Side-chain substitutions in a minibinder against flagellar protein FliT

The target is the Bacillus flagellar protein FliT: MSQVQEIYDLTTRLYELLKVEGTNEERDVVIPEVDLLLIKRQELLDQLKDPFSDEEKLMGQEIIEMNRVIDEKMVHLKSTIQADINKLKKQKSSNEKYTNPYKNVSLDGTFFDKKK

The starting minibinder is: SRRRRRDRRRAEILELLDEAADLFRDRSSGGDEISAQIRRILRLLRILLRFYENFASAEDFFPRFFAAQ

Structure prediction before any mutation:
Amino acid sequence: MSQVQEIYDLTTRLYELLKVEGTNEERDVVIPEVDLLLIKRQELLDQLKDPFSDEEKLMGQEIIEMNRVIDEKMVHLKSTIQADINKLKKQKSSNEKYTNPYKNVSLDGTFFDKKK
Amino acid sequence: SRRRRRDRRRAEILELLDEAADLFRDRSSGGDEISAQIRRILRLLRILLRFYENFASAEDFFPRFFAAQ
């Protein structure tokens, strides 16, 4: 099996793992395999050498096309992570407010009825 | 332009890593669930970095096909 074929197979597996949209729990299950596939793909990419056959060039084009779809998934993941970081920053700020209980009591419960 | 876009995305991920690392250091009252969420974020960011390094190699692959042929 050529190195280009091996890269194609790894890229196909990445594509399949990442096309399923799911919960954080479902995503967490596949993350170790995604990481392993990327490590393996990098090793093969580092070994690639000219010349390439016409079949290998066609597979290369398909690899690049699948990479574009994988990139879209990674951009989405990055956006989710940014949102998670922002949420944690807000939780940290709220925890510091909880060390001063007098701010929350003075509103006779009206404040607690409007959480936003 | 592809190289510049890739470098920008990598830099953005590194900034997110710095933010997550700061949260991890400052999480003295966060509890086990908060600590677990931050560790998960750090793991995901490491994989994103690996992807964009890997993606750079794949994009270099395509010009080699044109240059060689």
């Amino acid at each position: 099996m050529s190195q280009v074929q091996e890269i194609y197979d790894l890229t196909t597996r990445l594509y399949e793992l990442l096309k399923v949209e799911g919960t954080n729990e479902e995503r967490d299950v596949v993350i170790p395999e995604v990481d392993l596939l990327l490590i393996k793909r990098q090793e093969l990419l580092d070994q690639l050498k000219d010349p390439f056959s016409d079949e290998e060039k066609l597979m290369g084009q398909e690899i690049i096309e699948m990479n574009r779809v994988i990139d879209e998934k990674m951009v989405h993941l990055k956006s989710t992570i940014q949102a998670d970081i922002n949420k944690l920053k807000k939780q940290k700020s709220s925890n510091e407010k909880y060390t001063n209980p007098y701010k929350n009591v003075s509103l006779d419960g009206t404040f607690f009825d409007k959480k936003k | 332009s592809r190289r510049r876009r890739r470098d920008r995305r990598r830099a953005e991920i590194l900034e997110l890593l710095d933010e997550a690392a700061d949260l991890f250091r400052d999480r003295s009252s966060g509890g086990d669930e908060i600590s677990a969420q931050i560790r998960r974020i750090l793991r995901l960011l490491r994989i994103l970095l690996r992807f964009y390094e890997n993606f750079a190699s794949a994009e270099d692959f395509f010009p080699r096909f044109f240059a060689a042929q």

All structures and binding outcomes described here are computational predictions, and none comes from an assay.

1. Predicted affinity after Ile34Thr+Leu44Glu+Phe61Val stands above that of the starting design. Glu44 keeps the leucine's packing against target Ile31 and Ile81 and adds a salt bridge to target Arg27, plausibly suiting a hydrophobic patch with a charged rim. Thr34 largely withdraws from target Leu88, while Val61 trades target Leu48 and Phe52 for Leu45. Their contributions are not separated here, and all three pass into the parent sequence.

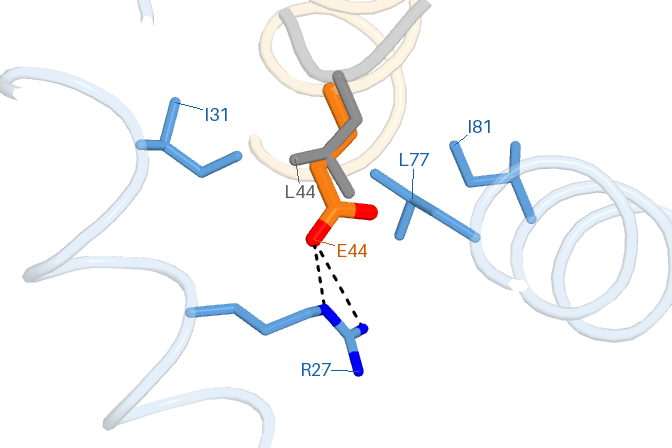
Leu44Glu is shown with the old side chain gray, the new one orange, and target Arg27, Ile31, Leu77 and Ile81 blue. Each close-up shows one of several predicted models, with close polar atoms joined by dashes; the text counts only contacts that most of the models share.

2. In essence, Leu23Glu+Leu45Tyr+Ser57Pro pushes predicted binding sharply downward from the parent sequence. Glu23 leaves target Leu88 for Lys89, Tyr45 only grazes target Ile81, and Pro57 loses the serine's hydrogen bond to target Gln42. The pose shifts. Lost hydrophobic packing and a proline within a helix may both contribute.

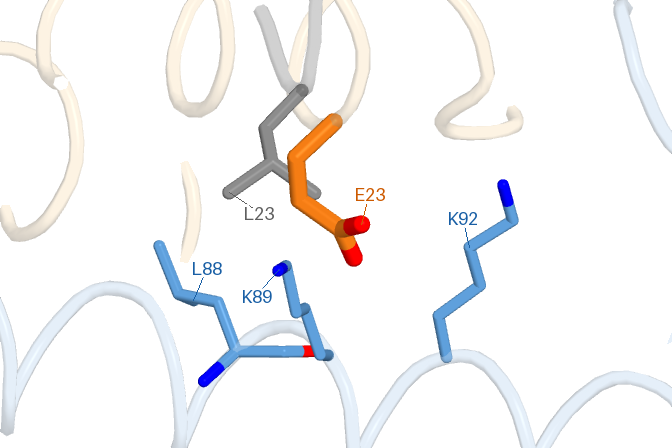
Leu23Glu is shown near target Leu88, Lys89 and Lys92, with the old binder laid onto the new pose.

3. The candidate Asp26Glu+Phe62Ala+Arg64Ile is modelled as probably indistinguishable from the parent sequence, which is retained. Glu26 preserves the salt bridge to target Lys92. Ala62 gives up most packing on target Ile63, Ile64 and Asn67. At binder position 64, packing on target Leu48 replaces a hydrogen bond to its backbone and a salt bridge to target Asp50. The contacts do not explain why these losses are tolerated.

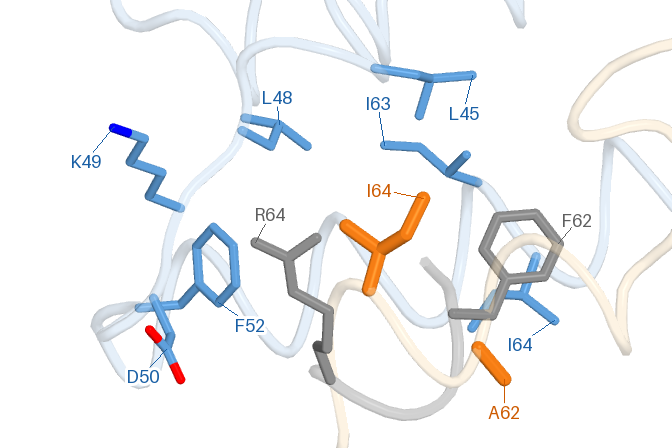
Arg64Ile and Phe62Ala are shown with target Leu48, Asp50, Phe52, Ile63 and Ile64.

4. In the presence of Leu14Ala+Glu19Gln, predicted binding appears enhanced. In the first helix, Gln19 replaces a salt bridge to target Lys89 with hydrogen bonds to target Gln82 and Lys89, and packs on Ile85 between them. An amide, being both donor and acceptor, may suit this mixed surface. Binder position 14 has no stable target contact either way, although an indirect effect remains possible. Both substitutions join the parent sequence.

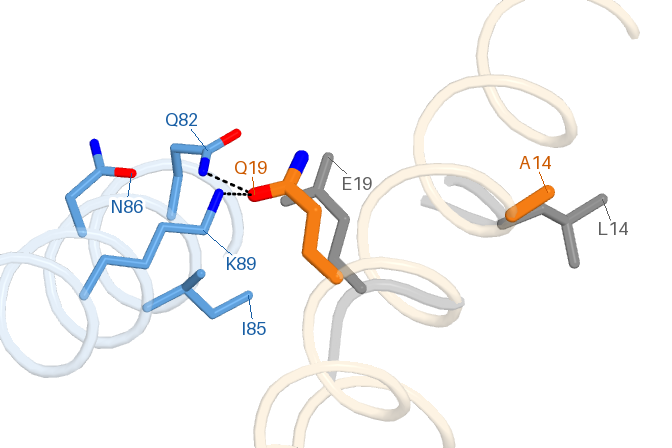
Glu19Gln and Leu14Ala are shown with target Gln82, Ile85, Asn86 and Lys89.

5. Computed affinity after Ala56Gly+Arg64Ile stands below that of the parent sequence. Binder Arg64 engages target Leu48, Asp50 and Phe52, whereas isoleucine finds no lasting partner. Gly56 merely brushes target Asn67 and may loosen the second helix. Since candidate 3 tolerates Arg64Ile, the arginine's removal need not be the cause.

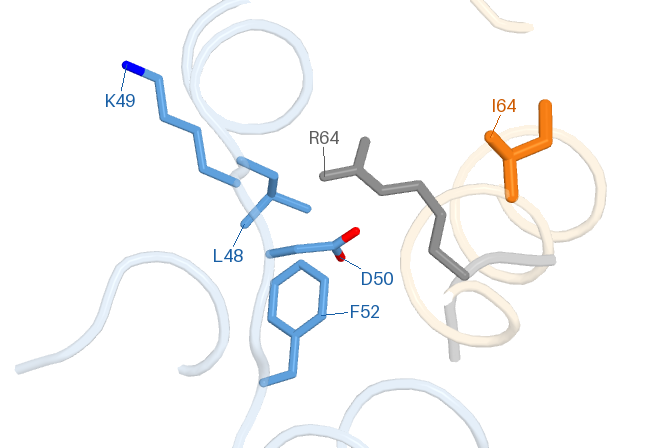
Arg64Ile is shown beside target Leu48, Lys49, Asp50 and Phe52.

6. Overall, Asn54Leu+Phe66Thr pushes modelled binding downward. Binder Asn54 hydrogen-bonds to target Arg41, Gln42 and the Leu38 backbone; leucine, lacking a polar group, keeps only the packing on Leu38. Thr66 loses the phenylalanine's contacts with target Gln61 and Ile64, and the binder shifts position. Either loss could account for the decline.

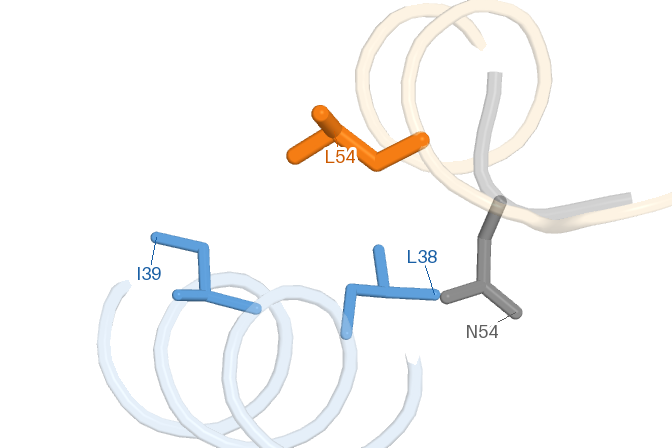
Asn54Leu is shown near target Leu38 and Ile39, with the old binder superimposed on the new pose.

7. The candidate Asp26Glu+Asn54Gln is predicted to be probably looser than the parent sequence. Glu26 still pairs with target Lys92. Gln54 retains hydrogen bonds to target Arg41 and the Leu38 backbone, but packs against target Gln42 without bonding to it. The longer amide may fit less well, although its effect is not isolated.

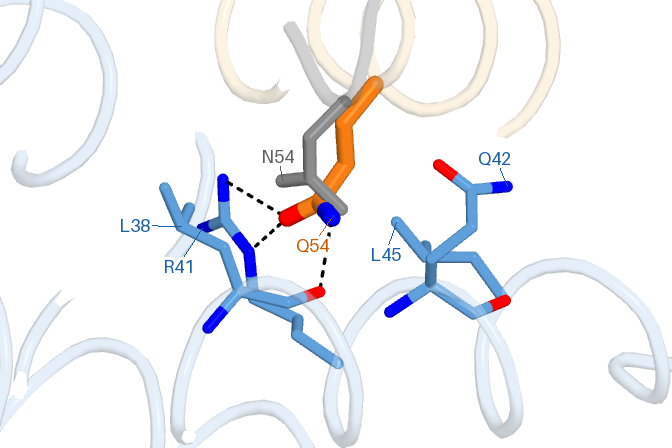
Asn54Gln is shown with target Leu38, Arg41, Gln42 and Leu45.

8. With Ile41Met+Phe51Tyr+Ala56Gly present, computed binding appears diminished. Tyr51 keeps the ring's packing on target Leu38, Ile70, Asp71 and Met74 and adds hydrogen bonds to target Asn67 and Asp71. Met41 exchanges target Asp84 for Ile81, Gly56 skims target Gln42, and the pose moves. The new bonds may not repay the cost of burying a hydroxyl.

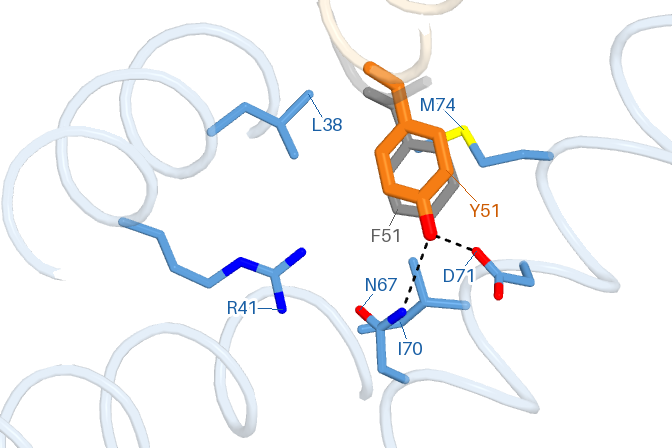
Phe51Tyr is shown among target Leu38, Asn67, Ile70, Asp71 and Met74.

9. Expected affinity after Glu44Leu+Phe51Tyr+Asn54Gln stands far below that of the parent sequence. Leu44 keeps the hydrophobic contacts but cannot pair with target Arg27, and Gln54 rests on target Gln42 with none of the asparagine's hydrogen bonds. A new bond from Tyr51 to target Asp71 apparently does not offset these polar losses.

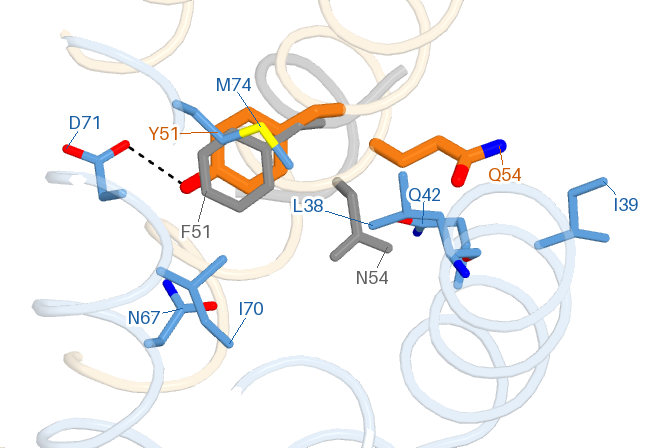
Phe51Tyr and Asn54Gln are shown with target Leu38, Gln42, Asp71 and Met74.

10. On balance, Glu12Arg+Ile38Leu+Phe62Leu moves predicted binding downward. Arg12 leaves target Lys78 to hydrogen-bond with target Gln82, perhaps avoiding a like charge, while binder Leu38 packs more fully on target Leu88. Leu62 holds target Ile63 and Ile64 but swaps Asn67 for Leu45, and nearby binder Arg64 loses its polar contacts. No single cause can be assigned.

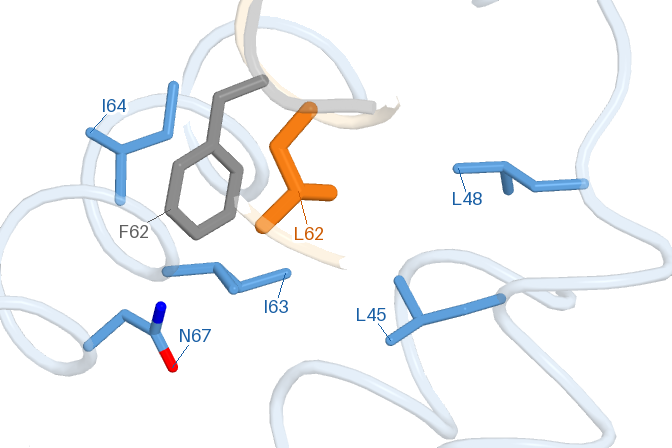
Phe62Leu is shown with target Leu45, Ile63, Ile64 and Asn67.

11. The candidate Leu16Tyr+Arg40Tyr is modelled as probably much looser than the parent sequence. Tyr16 extends contact from target Gln82 to Lys78, Ile81 and Ile85, while binder Gln19 loses its bond to target Gln82. Tyr40 lies against target Arg27 and Asp28, forfeiting the salt bridge to target Asp84. Added aromatic bulk seems a poor exchange for these polar interactions.

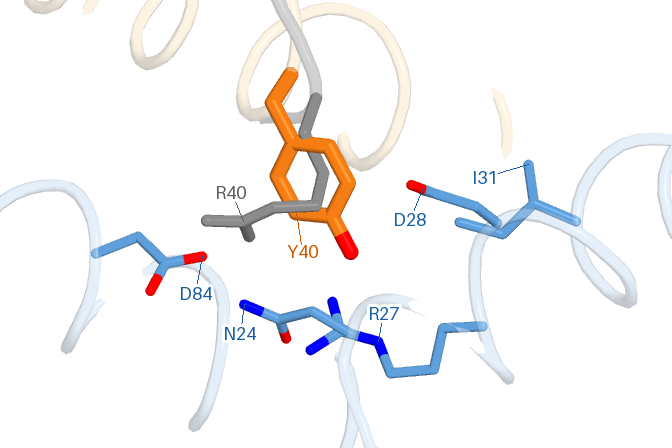
Arg40Tyr is shown with target Asn24, Arg27, Asp28 and Asp84.

12. In the presence of Phe51Glu+Val61Leu+Phe66Met, predicted binding appears reduced. Glu51 replaces a ring with a carboxylate among target Leu38, Ile70 and Met74 and close to target Asp71, probably incurring both desolvation and repulsion. Leu61 keeps the valine's partners, while Met66 retains target Ile64 but loses Gln61.

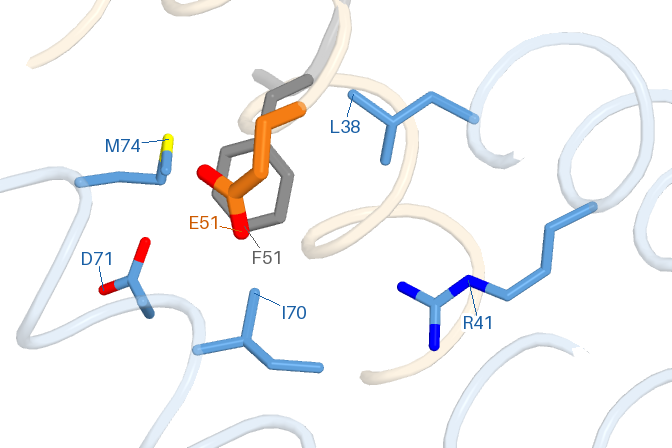
Phe51Glu is shown among target Leu38, Ile70, Asp71 and Met74.

13. Modelled affinity after Glu44Gln+Arg50Gln+Glu53Gln stands below that of the parent sequence. Gln44 loses the salt bridge to target Arg27 and packs only on target Ile81. Gln50 loses the bridge to target Asp35, keeping only target Leu38. Binder position 53 remains marginal, so the two lost charge pairs and their accompanying packing are the likelier explanation.

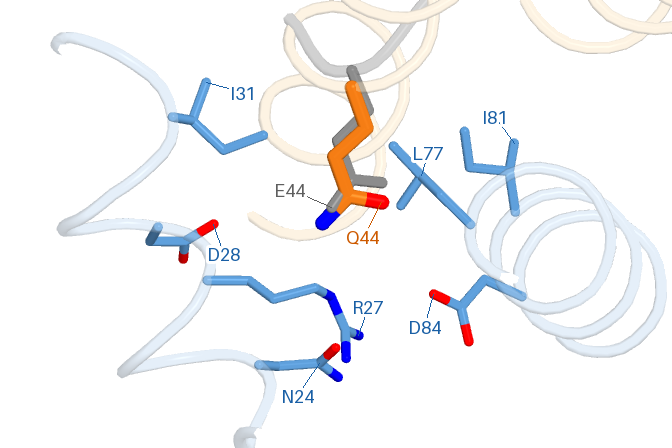
Glu44Gln is shown with target Arg27, Ile31, Leu77 and Ile81.

14. In short, Asn54Gln+Arg64Ile pushes computed binding downward. Gln54 again reaches target Leu45 but lacks the hydrogen bond to target Gln42. The new isoleucine scarcely meets target Phe52 and cannot reproduce the arginine's polar contacts with the target loop. The result is consistent with a preference for asparagine, though either substitution may contribute.

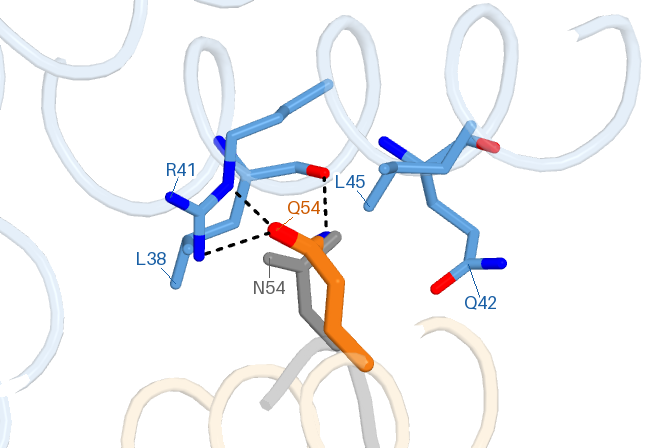
Asn54Gln is shown beside target Leu38, Arg41, Gln42 and Leu45.

15. The candidate Phe51Tyr+Asn54Gln is computed to be probably looser than the parent sequence. Tyr51 gains hydrogen bonds to target Asn67 and the Asp71 backbone, while Gln54 loses the one to target Gln42. Candidate 9 differs only by Glu44Leu and suffers a larger decline, which supports the value of binder Glu44, at least in this background.

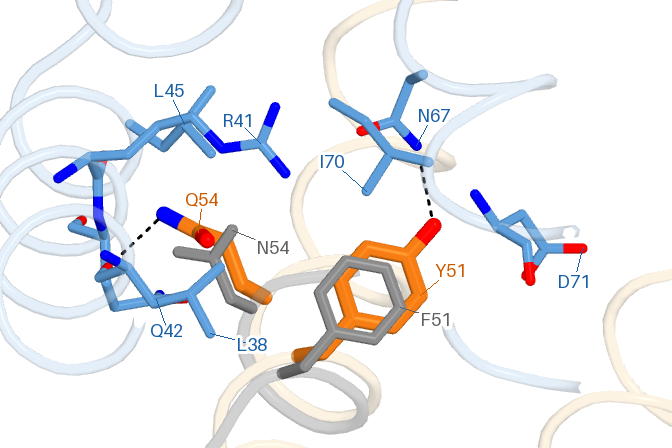
Phe51Tyr and Asn54Gln are shown with target Leu38, Arg41, Gln42, Asn67 and Asp71.

16. With Leu23Ala+Ile41Phe present, modelled binding appears diminished. Binder Leu23 covers target Ile85, Leu88 and Lys89, whereas alanine only grazes target Leu88 and Lys92. Phe41 stays on target Asp84 but exchanges Ile85 for Leu88. Both positions thus release target Ile85, which may leave this hydrophobic surface poorly covered.

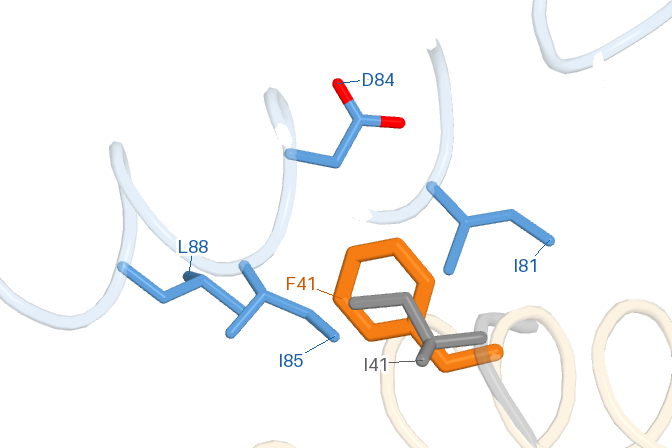
Ile41Phe is shown with target Ile81, Asp84, Ile85 and Leu88.

17. Predicted affinity after Glu44Asp+Leu48Met stands below that of the parent sequence. Asp44 keeps the salt bridge to target Arg27 but loses packing on target Ile31, Leu77 and Ile81. Met48 retains target Met74 and Lys78 and adds Leu77. Although the methionine may contribute, this suggests that binder position 44 needs length as well as charge.

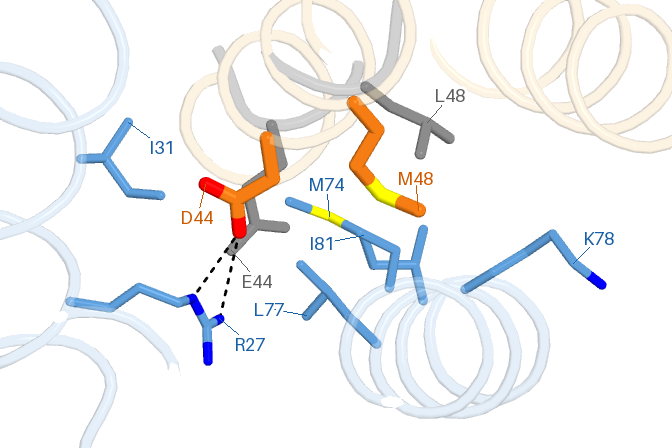
Glu44Asp and Leu48Met are shown with target Arg27, Ile31, Met74, Leu77 and Ile81.

The best predicted design is candidate 4, which carries Leu14Ala+Glu19Gln+Ile34Thr+Leu44Glu+Phe61Val relative to the start: SRRRRRDRRRAEIAELLDQAADLFRDRSSGGDETSAQIRRILRELRILLRFYENFASAEDVFPRFFAAQ

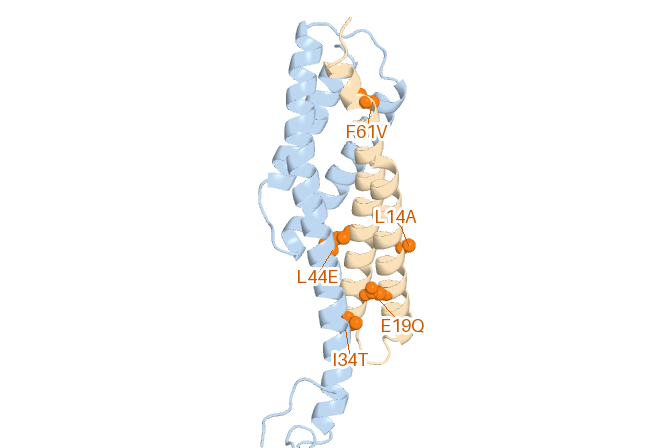
The final complex is shown with the target pale blue, the binder pale orange, and side chains that differ from the start as orange spheres.

The predictions favor an interface carried mainly by the binder's second helix, although most preferences are inferred from combined substitutions. Binder position 44 is best served by glutamate, which both pairs with target Arg27 and packs on the adjacent hydrophobic patch. Phenylalanine is favored at 51, against target Leu38, Ile70 and Met74, and the short amide of asparagine at 54, bonding to target Arg41, Gln42 and the Leu38 backbone. Binder arginines at 40 and 50 complement target Asp84 and Asp35, respectively. Around target Ile85, the favored binder residues are the aliphatic Leu23 and Ile41 and the hydrogen-bonding Gln19.

The predictions disfavor candidates that shorten or neutralize binder Glu44, place a hydroxyl or negative charge at 51, lengthen or remove the amide at 54, or put glycine at 56 or proline at 57. They also disfavor trading established polar pairs for aromatic bulk, even when the larger side chains touch more of FliT.